Interviewer: The target is a Fibrobacter succinogenes major paralogous domain-containing protein from Hymenobacter, possibly just one domain of it.

Target sequence: MSVNYAGNGGIKVGTKPHYGTFFKHADLNTIPVPAGWRIPTKQDYVKLLASQGLTLNSWESTDGADLASKRRLGQLMATSGWLKQDGYATNSSGFTAVPANLQVTNGSPNGEGTNCLLWTAEKNAEDSPVAFQIIQLPSDTYAAFGSYAVGYNPAHLPVRLVRDK

Starting design, a 74-residue minibinder: SFKEEFEEEVKEVLKFFFRNGLFQEEEIQEIIEEIMKVMAEFLEEEDEEEVEELMEELEELMEELMELYRRLRQ

How does the binder sit?

Designer: It has two helices joined by a loop. On helix 1, Lys11 and Lys15 form salt bridges with target Asp140, Phe18 rests against target Ile135, and backbone hydrogen bonds tie Phe18 and Arg19 to target Gln133 and Ser147. In the loop, Phe23 lies against the target's Leu102, Leu117 and Tyr148. Helix 2 runs past target Asn110 and Gly111, then brings Met39, Ala40 and Leu43 onto target Pro138. All the structures and outcomes here are computed predictions, and none is a measurement.

Interviewer: What does p.Met36Leu do?

Designer: Predicted affinity decreases. Met36, on helix 2, lies against target Thr114 and Leu137, whereas leucine only grazes them and Pro138. Its branched shape may fit this spot awkwardly, though the contacts don't settle the cause. The starting design remains the parent sequence.

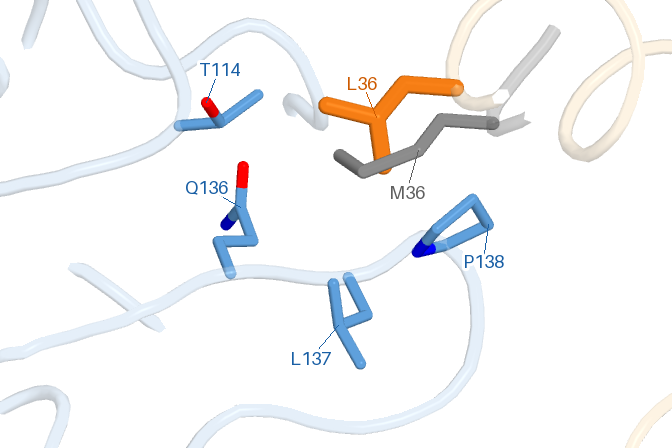
The p.Met36Leu mutation near target Thr114, Leu137 and Pro138, with the old side chain gray, the new one orange and target residues blue. Dashes in these pictures mark polar contacts in a single prediction; a bond that most other predictions lack is treated as absent in the text.

Interviewer: And p.Phe18His/p.Arg19Asp?

Designer: That design is expected to be a much weaker binder, and it is dropped. No reliable placement emerges, so its contacts are unknown. Both mutations fall where helix 1 bonds to the target's strands. A more polar ring by target Ile135 or the neighboring charge reversal could be responsible.

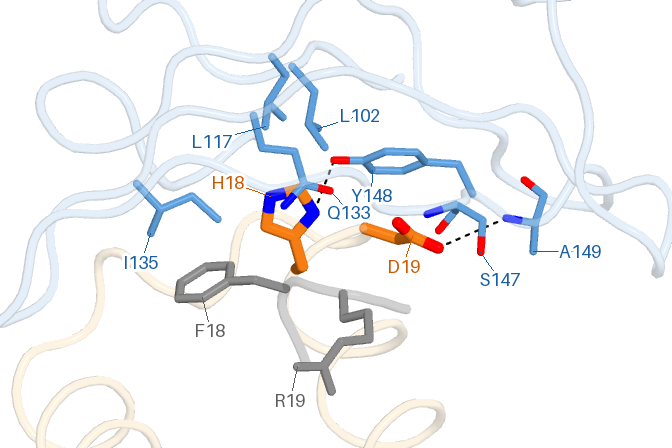
The p.Phe18His/p.Arg19Asp mutations with target Gln133, Ile135 and Ser147.

Interviewer: How about p.Phe18Tyr/p.Gln24Ala?

Designer: It outperforms the start in silico and becomes the parent sequence. Tyr18 keeps the contact with target Ile135 and the backbone bond to Gln133, and also reaches Asn115. In the loop, Gln24 leans on target Ala155, while the smaller alanine just brushes that area. Binder Arg19 also settles against target Trp59. Extra ring contact or a less crowded loop might help, but this design cannot separate them.

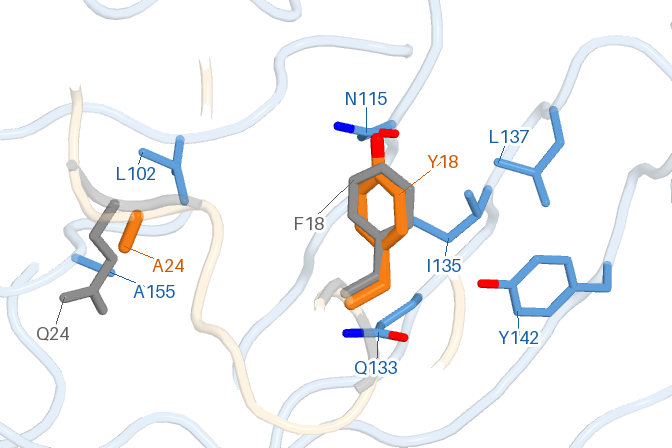
The p.Phe18Tyr/p.Gln24Ala mutations with target Asn115, Ile135 and Ala155.

Interviewer: What happens with p.Lys11Asn/p.Glu33Thr/p.Ala40Ile?

Designer: Predicted affinity falls, so the parent sequence stays. Asn11 touches target Leu137, but neither it nor binder Lys15 forms a salt bridge with target Asp140. Thr33 loses glutamate's hydrogen bond to the target's Gly111 backbone. Ile40 gains contact with target Leu83 and Pro138, which apparently doesn't offset the combined polar losses.

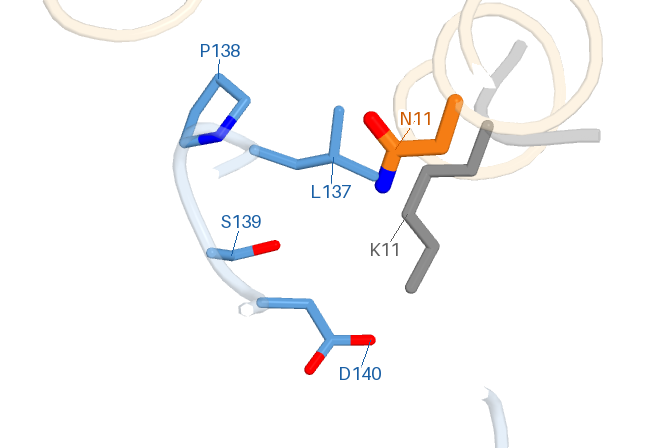
The p.Lys11Asn mutation beside target Leu137 and Asp140.

Interviewer: What about p.Phe23Asp?

Designer: This is expected to be a stronger binder, and it is carried forward. The loop gives up phenylalanine's hydrophobic contact with target Leu102 and Leu117, but aspartate stays against Tyr148 and hydrogen bonds to it. Binder Ala24 now meets Tyr148 too, and Glu26 bonds to the target's Ser108 backbone. A small hydrogen-bond acceptor seems to seat the loop better than a large ring.

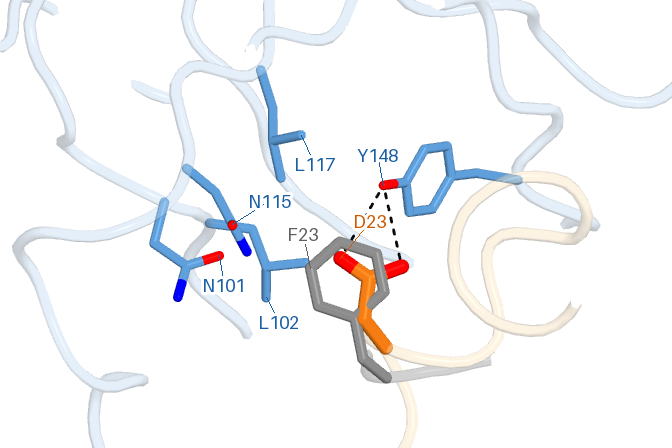
The p.Phe23Asp mutation among target Leu102, Leu117 and Tyr148.

Interviewer: How does p.Glu7Ala/p.Leu14Ala/p.Arg19Ser fare?

Designer: It underperforms the parent sequence in silico and is set aside. All three mutations shorten helix 1 side chains. Ala7 loses the hydrogen bond to target Ser139, Ala14 loses a light touch on Leu137, and Ser19 no longer meets Trp59. The backbone bond to target Ser147 survives, as it needs no particular side chain.

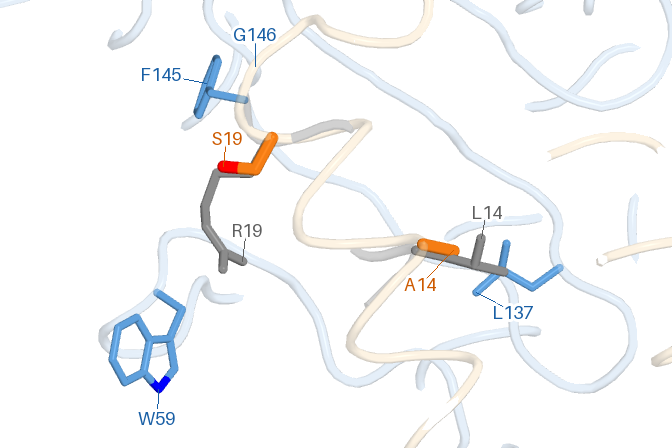
The p.Arg19Ser/p.Leu14Ala mutations with target Trp59 and Leu137.

Interviewer: And p.Tyr18Ile/p.Leu43Thr?

Designer: Predicted affinity drops sharply, and neither is kept. Ile18 retains target Ile135 and Gln133 but misses Asn115. On helix 2, Thr43 hardly reaches target Pro138, where leucine covers both it and Ser139. Binder Asp23 also loses target Tyr148, which suggests that the disturbance spreads to the loop.

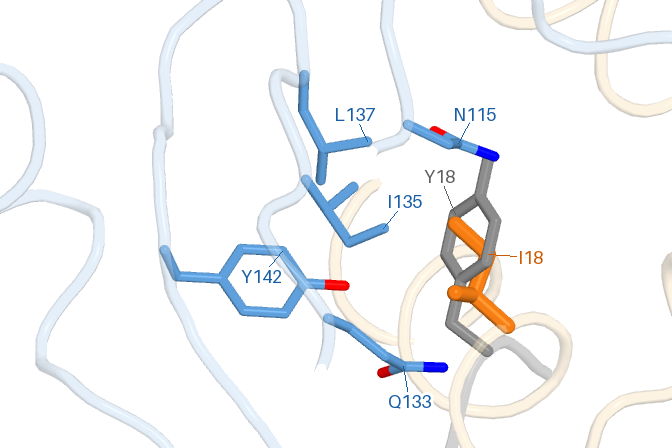
The p.Tyr18Ile mutation with target Asn115, Gln133 and Ile135.

Interviewer: What comes of p.Tyr18Phe/p.Glu33Asp?

Designer: Predicted affinity is about the same, so the parent sequence stands. Phe18 loses target Asn115 but still meets Ile135 and Gln133. The shorter Asp33 no longer bonds to the target's Gly111 backbone. Neither that bond nor the tyrosine hydroxyl looks essential.

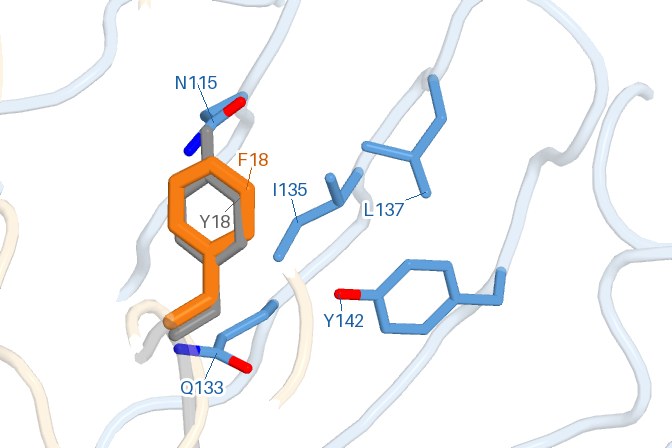
The p.Tyr18Phe mutation near target Asn115 and Ile135.

Interviewer: What about p.Glu7Leu/p.Arg19Ser?

Designer: It ties with the parent sequence in silico and isn't adopted. Leu7 gives up the hydrogen bond to target Ser139, and Ser19 again leaves Trp59 while keeping the backbone bond to Ser147. Since these losses are tolerated, p.Leu14Ala becomes the likelier culprit in the earlier design with Ser19, although position 7 also differs between them.

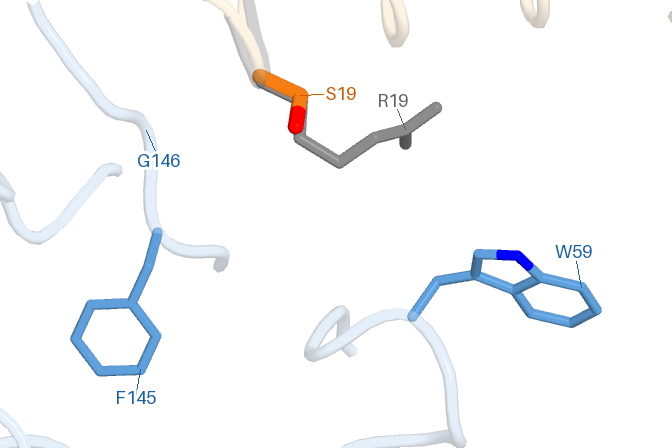
The p.Arg19Ser mutation beside target Trp59, Phe145 and Gly146.

Interviewer: And p.Lys11Arg/p.Tyr18Trp/p.Ala24Arg?

Designer: A far weaker binder is expected, with no dependable pose, and the design is discarded. Each mutation enlarges a residue already against the target: Lys11 at Leu137 and Asp140, Tyr18 at Asn115 and Ile135, and Ala24 at Tyr148. Crowding is plausible, but there are no new contacts to confirm it.

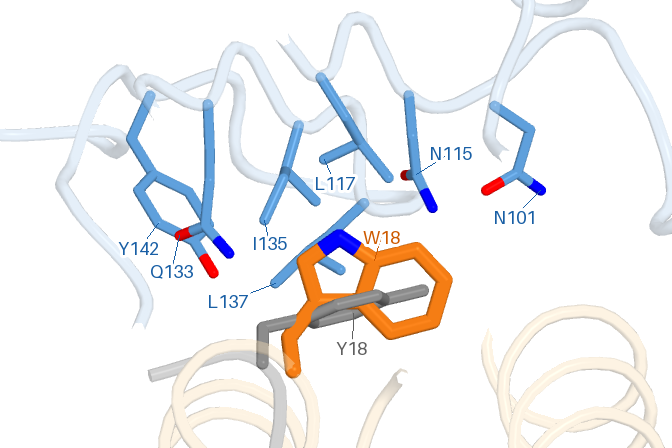
The p.Tyr18Trp mutation, overlaid on the earlier design's pose, with target Asn115, Leu117 and Ile135.

Interviewer: How does p.Lys11Ala/p.Leu14Ile compare?

Designer: Predicted affinity hardly moves, and the parent sequence is retained. Ala11 loses the salt bridge to target Asp140, but binder Lys15 stays with that aspartate, and Ile14 sits more firmly on target Leu137 than leucine does. Either the Lys11 bridge is dispensable or the added hydrophobic contact compensates.

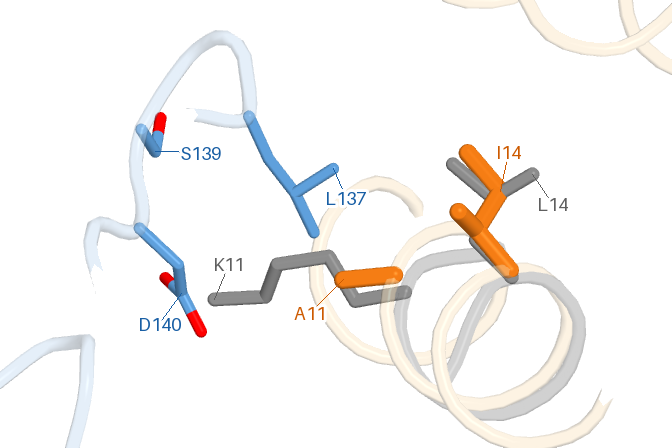
The p.Lys11Ala/p.Leu14Ile mutations with target Leu137 and Asp140.

Interviewer: What does p.Met36Ala do?

Designer: In silico it performs about as well as the parent sequence, which stays. Alanine keeps target Pro138 while losing Thr114 and Leu137, so methionine's reach seems unnecessary. Lost contact alone is therefore a poor explanation for the Leu36 result. Shape may matter more, though the two designs have different parent sequences.

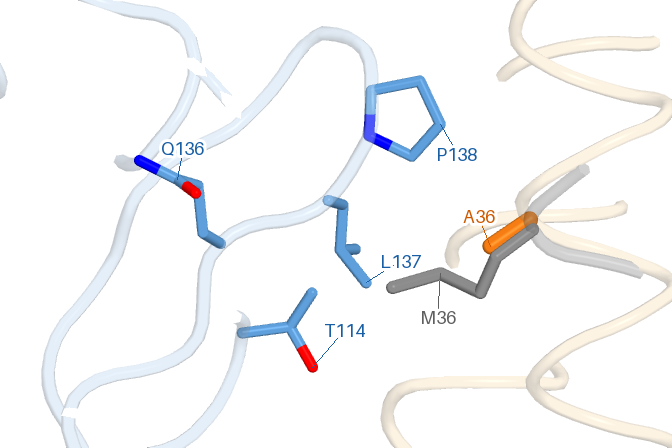
The p.Met36Ala mutation with target Thr114, Leu137 and Pro138.

Interviewer: And p.Tyr18Gln/p.Glu26Phe/p.Leu43Ile?

Designer: It underperforms badly in silico and is dropped. Gln18 trades target Asn115 for a hydrogen bond to Tyr142. Phe26, at the start of helix 2, loses glutamate's contacts with target Gly107 and Ser108, while Ile43 preserves leucine's. Binder Asp23 again parts from target Tyr148. The missing ring at 18 and the loosened loop are both suspects.

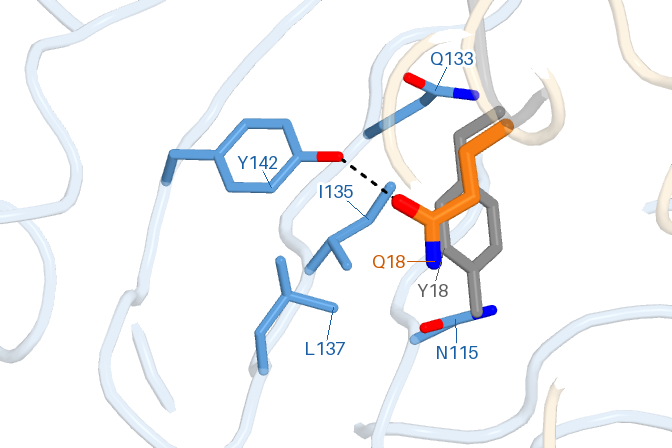
The p.Tyr18Gln mutation with target Asn115, Ile135 and Tyr142.

Interviewer: What about p.Lys15Tyr?

Designer: Predicted affinity holds level, and lysine is kept. Tyrosine replaces the salt bridge to target Asp140 with a hydrogen bond, stays against Tyr142 and adds Leu137. This helix 1 position apparently needs no positive charge if it can still offer a donor and some hydrophobic surface.

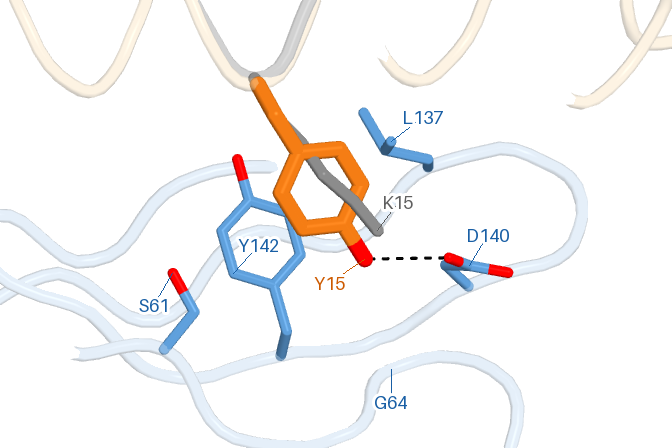
The p.Lys15Tyr mutation with target Leu137, Asp140 and Tyr142.

Interviewer: How about p.Leu14Phe/p.Tyr18Leu/p.Met39Arg?

Designer: That is expected to bind much more weakly, so the parent sequence stays. No trustworthy pose is found. The design adds bulk near target Leu137, removes the ring over Ile135 and puts a charge where methionine meets Pro138. Any of these could upset a largely hydrophobic surface.

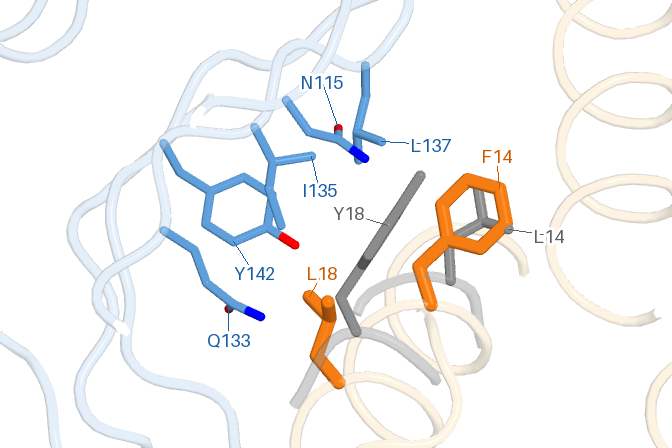
The p.Tyr18Leu/p.Leu14Phe mutations, overlaid on the earlier design's pose, with target Ile135 and Leu137.

Interviewer: And p.Tyr18Ile/p.Glu26Asp/p.Ala40Asp?

Designer: Predicted affinity decreases steeply, again without a reliable pose, and nothing is carried forward. Besides losing the ring at 18, the binder shortens the side chain that reaches target Ser108 and places a carboxylate by nonpolar Pro138. Both designs with Ile18 fare poorly, but neither isolates it.

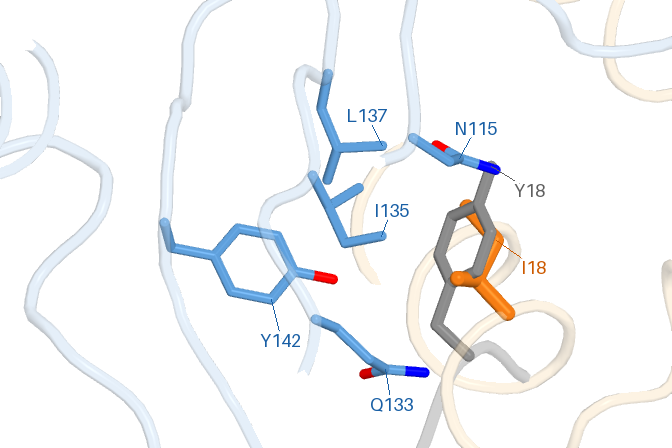
The p.Tyr18Ile mutation among target Gln133, Ile135 and Tyr142.

Interviewer: What happens with p.Glu25Asp/p.Glu26Pro/p.Ile31Val?

Designer: Predicted affinity increases, making this the new parent sequence. Pro26 exchanges target Gly107 and Ser108 for hydrophobic contact with Val104. Asp25, in the loop, brushes target Asn110, where glutamate has no steady partner, and position 31 has none before or after. Binder Ala24 gains target Ala155, and Gln29 gains Gly111. Proline suits the start of a helix and may stiffen the turn, but the credit belongs to the set.

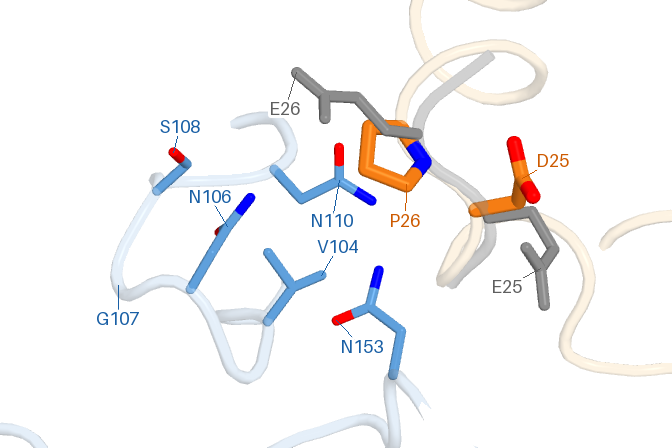
The p.Glu26Pro/p.Glu25Asp mutations with target Val104, Ser108 and Asn110.

Interviewer: What does p.Tyr18Phe do on its own?

Designer: Expected binding is essentially unchanged, and tyrosine stays. Phenylalanine again loses target Asn115 while holding Ile135 and Gln133, with some reshuffling around Asn110 and Gly111. The ring seems to matter more than its hydroxyl. That hints that p.Gln24Ala contributes to the earlier gain, although it is never tested alone.

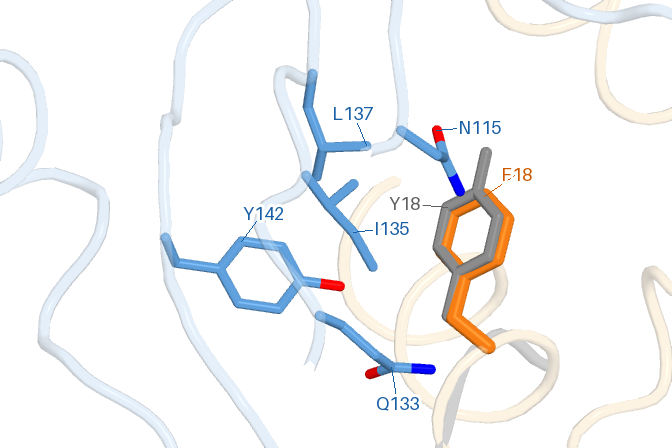
The p.Tyr18Phe mutation with target Asn115, Gln133 and Ile135.

Interviewer: And p.Asp23Tyr/p.Leu43Gln?

Designer: It falls far below the parent sequence in silico and is not kept. Tyr23 meets target Asn101 but loses aspartate's bonds to Tyr148 and Asn110. Gln43 keeps target Pro138 and hydrogen bonds to Ser139, yet binder Met39 leaves Pro138. The result fits a preference for aspartate over a ring at 23, though the polar residue at 43 may contribute.

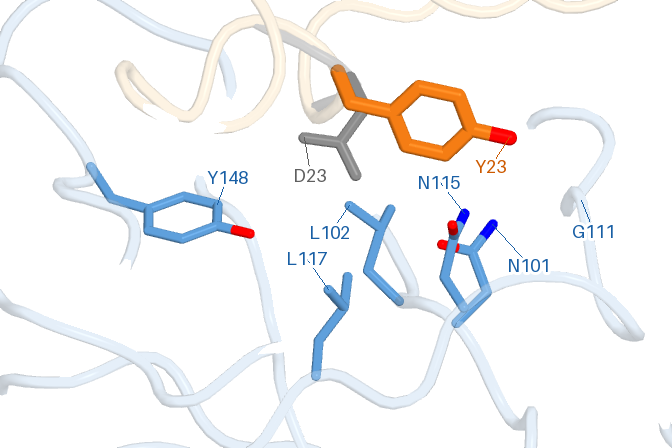
The p.Asp23Tyr mutation with target Asn101, Leu102 and Tyr148.

Interviewer: Which design is best overall?

Designer: The one carrying p.Phe18Tyr/p.Phe23Asp/p.Gln24Ala/p.Glu25Asp/p.Glu26Pro/p.Ile31Val. It is expected to be a much stronger binder than the start, and its interface is predicted with confidence.

Final sequence: SFKEEFEEEVKEVLKFFYRNGLDADPEIQEVIEEIMKVMAEFLEEEDEEEVEELMEELEELMEELMELYRRLRQ

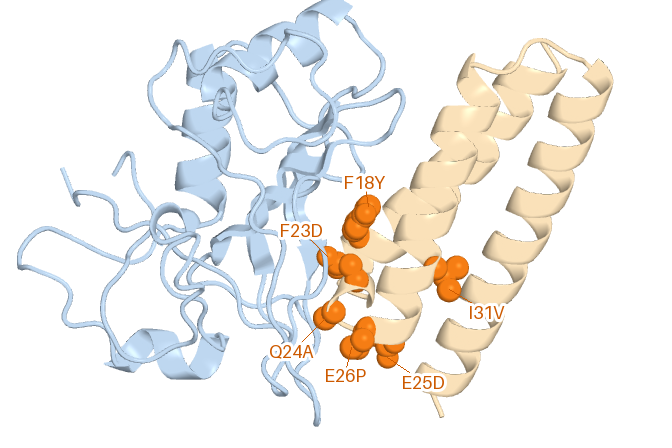
The whole final complex, with the target pale blue, the binder pale orange and the side chains that differ from the start as orange spheres.

Interviewer: What does this target want from a binder?

Designer: The predictions favor tyrosine or phenylalanine at binder position 18, over target Ile135, with backbone bonds from positions 18, 19 and 21 to target Gln133 and Ser147. They favor a compact loop, with Asp23 bonding to target Tyr148, the best isolated gain, and a small Ala24 beside it. Pro26 against target Val104 is favored in company with Asp25 and Val31.

Around target Leu137 and Pro138, the favored designs keep leucine or isoleucine at binder position 14, along with Met39 and Leu43. Target Asp140 appears to want a partner, such as lysine or tyrosine at 15. Binder positions 7, 11, 19 and 33 allow some change, and 36 accepts methionine or alanine.

The predictions argue against leucine at 36, a ring at 23, other residues tried at 18, replacing Leu43, and charges at 39 or 40. Apart from Leu36 and Phe23, those warnings come from combined mutations and are less certain.